Mutating a minibinder against sigma-70 region 4

The target is region 4 of sigma-70 from Sphingopyxis: MRRRDLSKVSDEDAERRMRIALSKMSARQGDILFAIRFDKTPFDELAARHGITVEEVTEDFARALGIWSRCLHARLPWLVWPWL

The starting minibinder, which serves as the baseline until a candidate outranks it, has 94 residues: GPSLAELIEELADIIVNFLLELAEDLNIPDKKEKEEPLGKIGVIMLEDGAKDIASSPEEYEEIKAAMFELVKEKLAPKAPGVFENFKKTFKASQ

Backbone model:
């Protein structure tokens, strides 16, 4: 089942959530997240691009996706805001 | 604010929904070859999510166990191969 609640979030709230998510991840994690999710880049291409293993690509993707999903898709705002 | 149980269920729902979506979307040609990385992705998201909300090492372990049971309930019927790899990875990391 997909969550498509982003259409109900204001552009400003979505932009704020994206900024928070990006601030929590490394540049490499962000590149890997967007390349896989939005460009469908193969894992082995990303491994070569960054000089890392496919396993490291998988780990970076998982961590970045976790950050992204908690920040952008959580219905409970406590998962979004960086009170940590 | 939300109870711990509500946070746990939200985190588990996020994990399951994204694993199911990725099972369709990842650029890995063989469906069986997706299951191992998806299992690993799920466990990393579980552990990071639990760490994010836990107040103690004891609570962290309790949250992980509760999230695992919810992922089992929600994922196993829909994507048993992904869940099998998720379970294998989770148990190996404990």
């Amino acid at each position: 089942m997909r969550r498509r609640d982003l259409s109900k979030v204001s552009d400003e709230d979505a932009e704020r959530r994206m900024r928070i998510a990006l601030s929590k991840m490394s540049a490499r994690q962000g590149d890997i997240l967007f390349a896989i999710r939005f460009d469908k880049t193969p894992f082995d291409e990303l491994a070569a691009r960054h000089g890392i293993t496919v396993e490291e690509v998988t780990e970076d993707f998982a961590r970045a996706l976790g950050i992204w999903s908690r920040c952008l898709h959580a219905r409970l705002p406590w998962l979004v805001w960086p009170w940590l | 604010g939300p109870s711990l149980a509500e946070l746990i269920e939200e985190l588990a729902d996020i994990i399951v929904n994204f694993l199911l979506e990725l099972a369709e979307d990842l650029n890995i040609p063989d469906k069986k070859e997706k299951e191992e990385p998806l299992g690993k992705i799920g466990v990393i998201m579980l552990e990071d999510g639990a760490k994010d909300i836990a107040s103690s090492p004891e609570e962290y372990e309790e949250i992980k166990a509760a999230m695992f049971e919810l992922v089992k309930e929600k994922l196993a019927p829909k994507a048993p191969g992904v869940f099998e790899n998720f379970k294998k990875t989770f148990k190996a990391s404990q």

Every structure and effect on binding described here comes from computation, not experiment.

What does P2I+D48Y do to the binder? Its loop residue P2 rests on target L76 and W78, while D48, in helix 2, forms a salt bridge with target R63. The candidate ranks far lower, with no reliable placement on the target. Losing the charge pair is a plausible cause, though the proline may matter too.

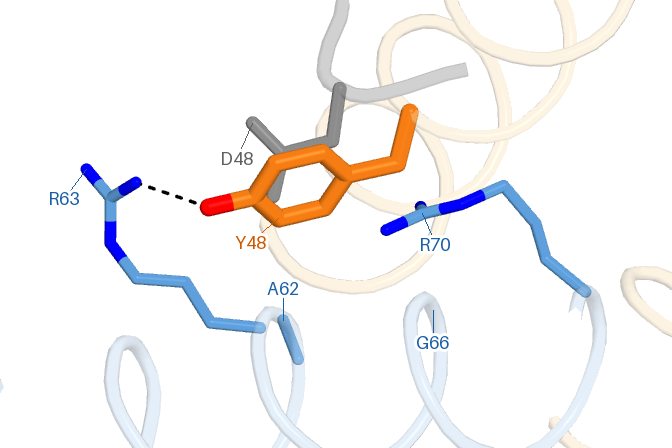
D48Y, with the old side chain in gray, the new one in orange, and target A62, R63, G66 and R70 in blue. These views use one predicted model apiece and draw its polar contacts as dashes; a bond that most other predictions lack is treated as absent in the text.

How does F18L+I44F fare? In helix 1, F18 touches target R37, L65, S69 and H73; in helix 2, I44 lies against target E59, A62 and R63. The modelled interaction gets much weaker. L18 keeps only L65, F44 loses E59, and binder L22 and L26 lose target F61 and F43. Redistributing bulk may disturb how both helices sit.

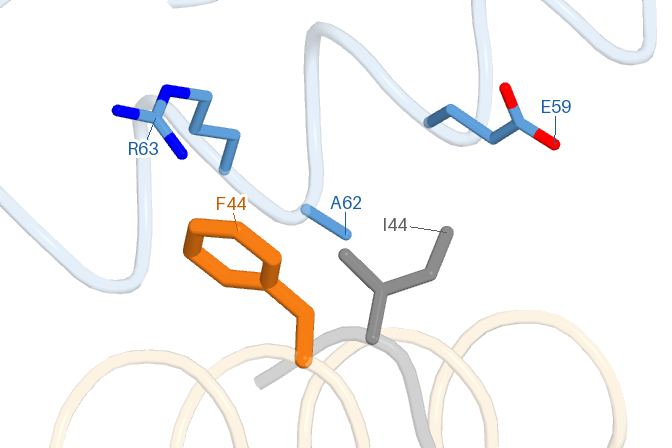
I44F beside target E59, A62 and R63.

What about P2M+K40Y? This replaces the proline on target L76 and W78, and the helix 2 lysine that pairs with target E55 and E59. It is predicted to weaken binding greatly, and no dependable arrangement emerges. Tyrosine cannot form those salt bridges, but its effect is entangled with that of replacing P2.

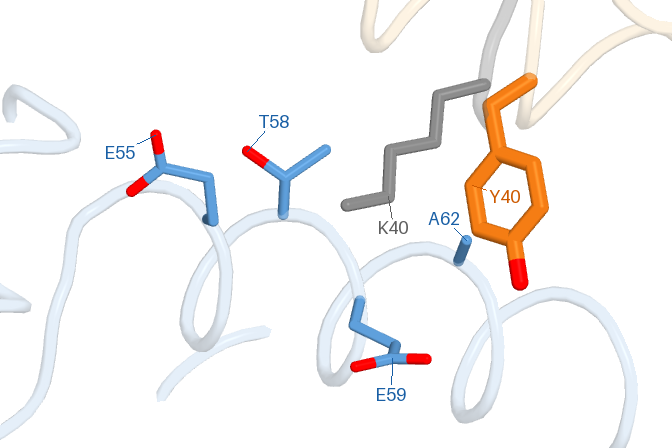
K40Y with target E55, T58, E59 and A62.

What happens with E10S+L11A in helix 1? E10 lies against target A74, R75, L76 and L79 and hydrogen-bonds to the R75 backbone, while L11 touches target R70. The pair ranks far below the baseline, and its position on the target is uncertain. Both replacements are probably too short to fill the same space.

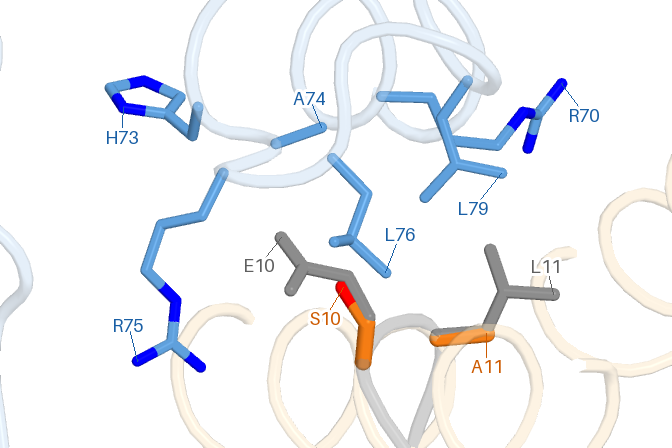
E10S+L11A laid onto the baseline's pose, near target R70, A74, R75, L76 and L79.

Does E21I+D48E change things? Binder E21, in helix 1, forms a salt bridge with target R37, as D48 does with target R63. The modelled interaction gets weaker. E48 keeps its bridge, but I21 only grazes R37, and binder F18 loses that arginine too. Either reduced contact with R37 or the longer acid at position 48 could be responsible.

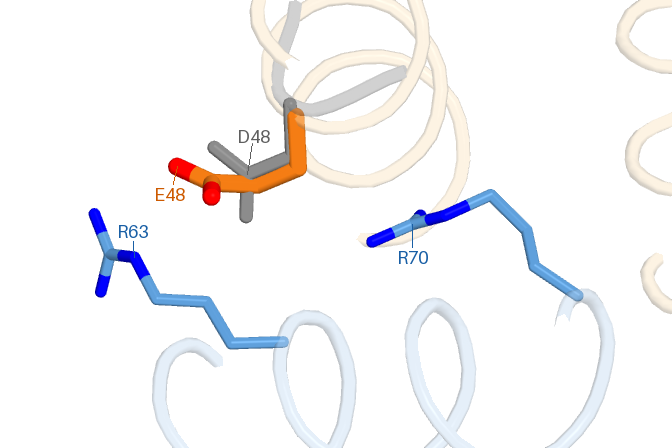
D48E near target R63 and R70.

Where does L11Q+M45A land? L11 contacts target R70, and M45, in helix 2, covers target L65 and G66. It ranks much lower, without a trustworthy bound structure. Glycine leaves room for a partner's side chain, which methionine likely fills better than alanine, and a polar residue at position 11 may add to the cost.

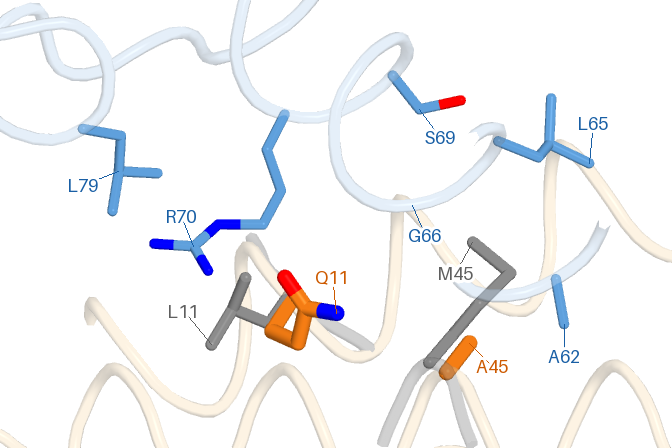
L11Q+M45A among target L65, G66, S69, R70 and L79.

What comes of G1S+L7A? G1, at the binder's tip, brushes target W78, and L7, in helix 1, rests on target L79. Together the mutations are predicted to strengthen binding, and this candidate becomes the baseline. S1 makes no lasting contact, while A7 still reaches L79. A smaller side chain may fit more easily here, although the contacts do not explain the gain.

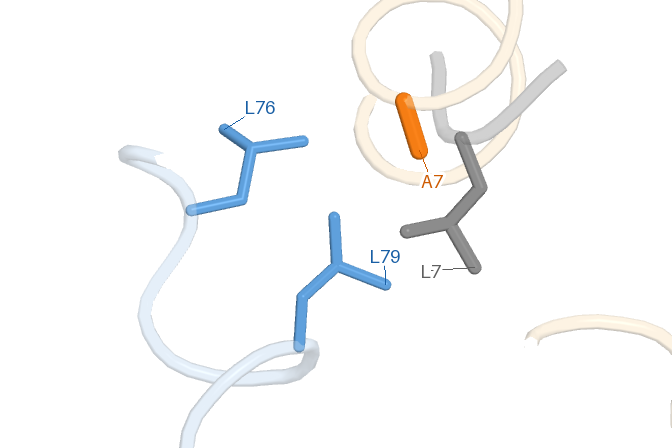
L7A beside target L76 and L79.

How does the binder respond to S3L+E6L? S3, in the opening loop, and E6, in helix 1, only skim target W78 and L76, respectively. The candidate ranks lower. Neither leucine settles against the target, so the mutations seem to add greasy surface without burying it.

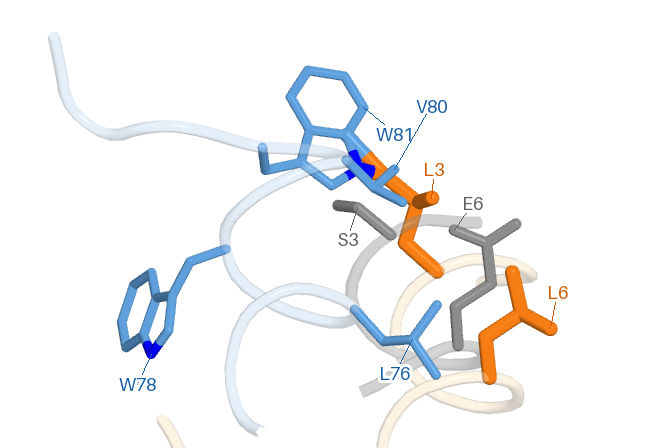
S3L+E6L with target L76, W78, V80 and W81.

What is the effect of P37D+I44R in helix 2? P37 grazes target T58, and I44 sits against target E59, A62 and R63. The pair is predicted to weaken binding. R44 gains a salt bridge with E59 but lies near the positive R63, and binder K40 loses its bridge to target E55. Those costs may outweigh the gains, which include new contacts from binder D25 and L26.

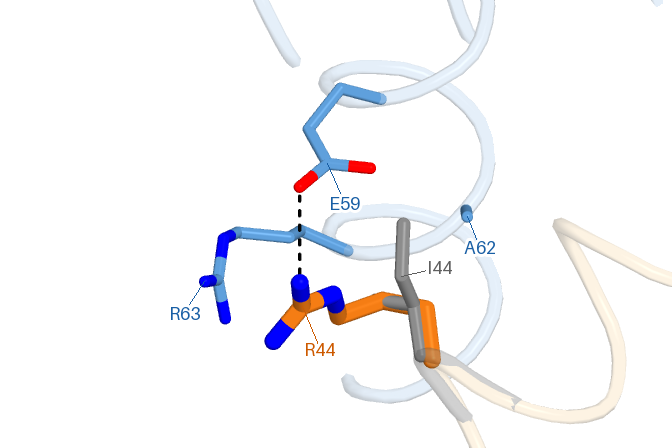
I44R next to target E59, A62 and R63.

And P37N+I44N, at the same positions? Again the proline near target T58 and the isoleucine spanning target E59, A62 and R63 are replaced. The modelled interaction becomes far weaker. N37 hydrogen-bonds to T58, but N44 retains only A62. A small polar group probably covers the carbon stems of E59 and R63 less well than isoleucine.

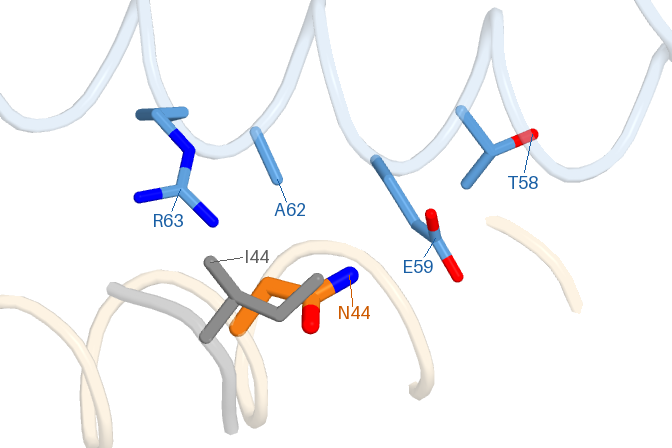
I44N with target T58, E59, A62 and R63.

What follows from D25E+I53L? D25, in helix 1, has only slight contact with target K40, as does I53, in helix 2, with target L79. This candidate ranks below the baseline. Yet E25 forms a salt bridge with target R37, and L53 nestles against target W78 and L79, so the contacts leave the result unexplained.

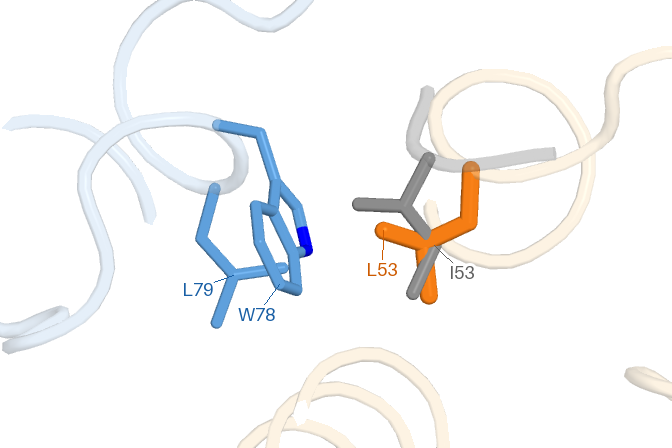
I53L beside target W78 and L79.

How does I41M+I53L compare? I41, in helix 2, sits against target T58, F61 and A62, while I53 skims target L79. Predicted binding weakens sharply. M41 keeps those partners and adds target F43, and L53 meets L79, but binder M45 loses target L65. The longer chain at position 41 may unsettle its neighbour, though neither mutation is tested alone.

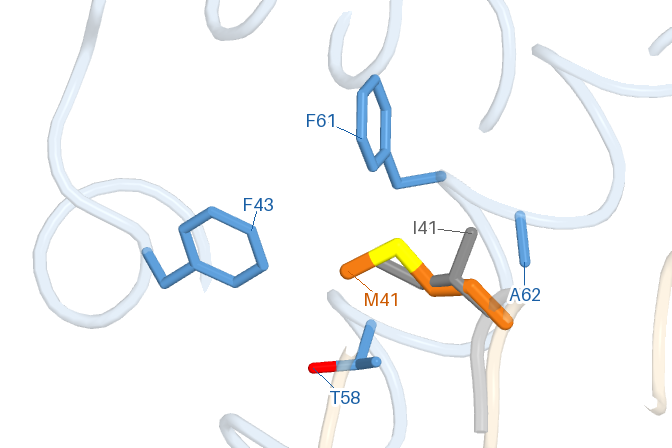
I41M among target F43, T58, F61 and A62.

What if the binder carries L26Q+I41Q? Its loop residue L26 leans on target F43, and I41 on target T58, F61 and A62. The candidate ranks far lower and finds no convincing placement. Polar amides are likely poor substitutes for hydrocarbon against this aromatic patch.

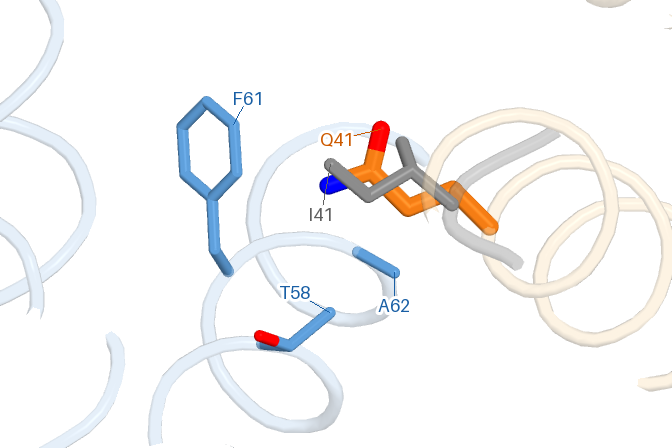
I41Q with target T58, F61 and A62.

What does A7L+K51P bring? A7, which touches target L79, returns to leucine, and K51, in helix 2, has no regular partner on the target. The modelled interaction gets weaker. L7 now meets target L76 and W78, while P51 stays out of contact. Proline may strain the helix, and undoing L7A could also contribute.

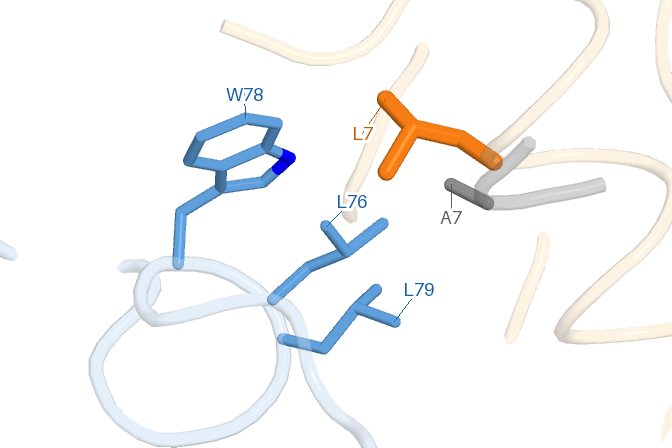
A7L near target L76, W78 and L79.

Where does I44V+M45Y leave the binder? These neighbours in helix 2 share one stretch of the target, with I44 on target E59, A62 and R63, and M45 on target L65 and G66. The pair is predicted to weaken binding greatly, and no reliable complex emerges. Valine may cover too little surface, while tyrosine's rigid ring may not fit where flexible methionine does. The two effects cannot be separated here.

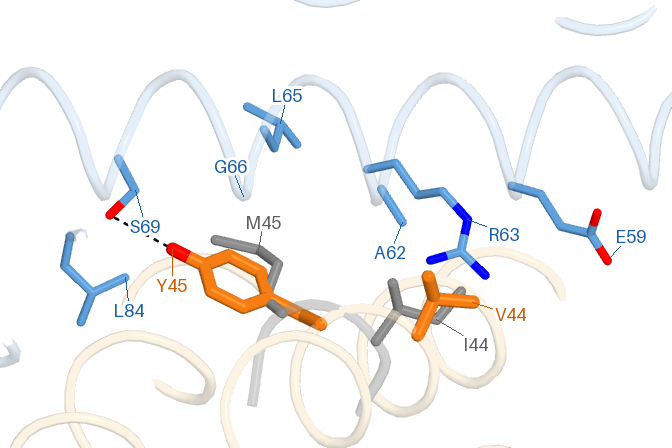
I44V+M45Y among target E59, A62, R63, L65 and G66.

How does F18D+E21I turn out? In the baseline, F18 lies against target L65, S69 and H73, and E21 pairs with target R37. The candidate ranks higher and becomes the new baseline. D18 keeps L65 and hydrogen-bonds to S69; I21 hardly reaches R37, but binder D25 takes over the salt bridge. Since E21I also appears in a lower-ranked candidate, the benefit may depend on aspartate at position 18, which offers serine a hydrogen bond that neither phenylalanine nor leucine can.

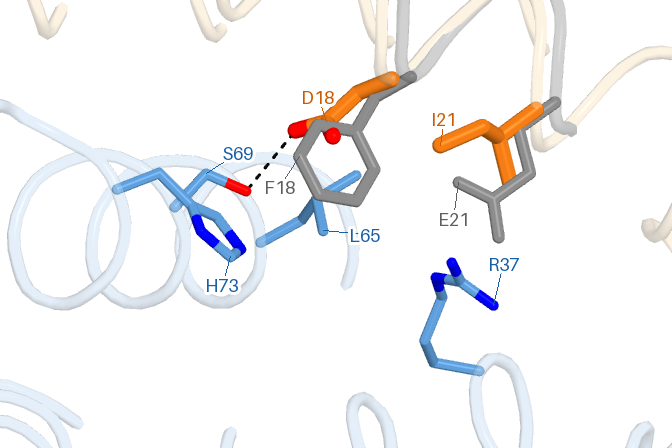
F18D+E21I with target R37, L65, S69 and H73.

What is the result of A7P+K40R? In the current baseline, A7 rests on target W78, and K40 only brushes target E55. Predicted binding stays about the same, so the baseline is kept. P7 touches target L76 as well as W78, and R40 lies against target E55 and T58. The extra contacts bring no clear gain, perhaps because the pair changes little of substance: position 7 stays compact and position 40 stays positive.

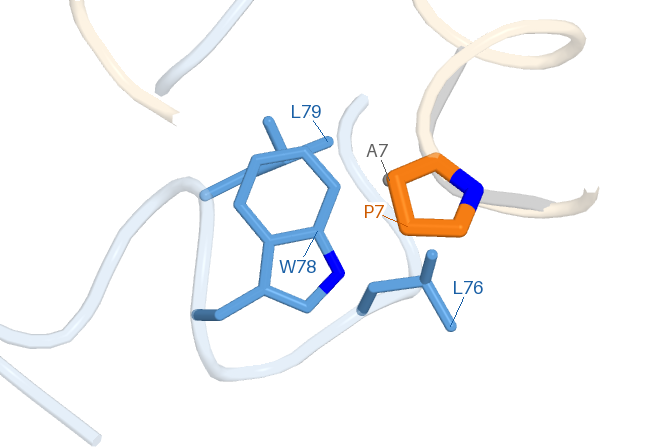
A7P near target L76, W78 and L79.

The best design overall carries G1S+L7A+F18D+E21I and ranks far higher than the start, with a confidently predicted interface. Its sequence is: SPSLAEAIEELADIIVNDLLILAEDLNIPDKKEKEEPLGKIGVIMLEDGAKDIASSPEEYEEIKAAMFELVKEKLAPKAPGVFENFKKTFKASQ

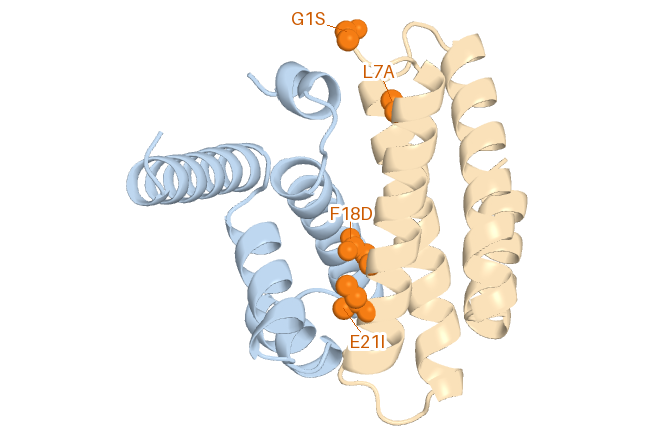
The whole final complex, with the target in pale blue, the binder in pale orange, and the side chains that differ from the start as orange spheres.

So what does this target want from a binder? The predictions favor a hydrophobic centre of medium-sized, nonaromatic side chains. In helix 2, I41 sits on target T58, F61 and A62, I44 spans target E59, A62 and R63, and M45 covers target L65 and G66. Binder L22 and L26 extend that surface over target F61 and F43. Every candidate that alters position 41, 44 or 45 ranks lower, whether the replacement is smaller, bulkier or more polar, although each carries a second mutation.

Around that centre, the predictions favor acids facing the target's arginines, with binder D25 paired to R37, D48 to R63 and D52 to R70. They also favor keeping E10, which reaches the backbone of target R75 and L76, beside a hydrophobic L11 on target R70 and L79. The two gains come from pairs of mutations: a small A7 near target W78 together with S1, and a D18 that hydrogen-bonds to target S69 together with I21.

The changes to avoid, as far as these paired mutations show, are polar groups or aromatic rings in the hydrophobic centre, shortened side chains at positions 10 and 11, leucines with nothing to bury against, and proline well inside helix 2. An added contact is not enough in itself, since several candidates gain a salt bridge or hydrogen bond and are still predicted to bind more weakly.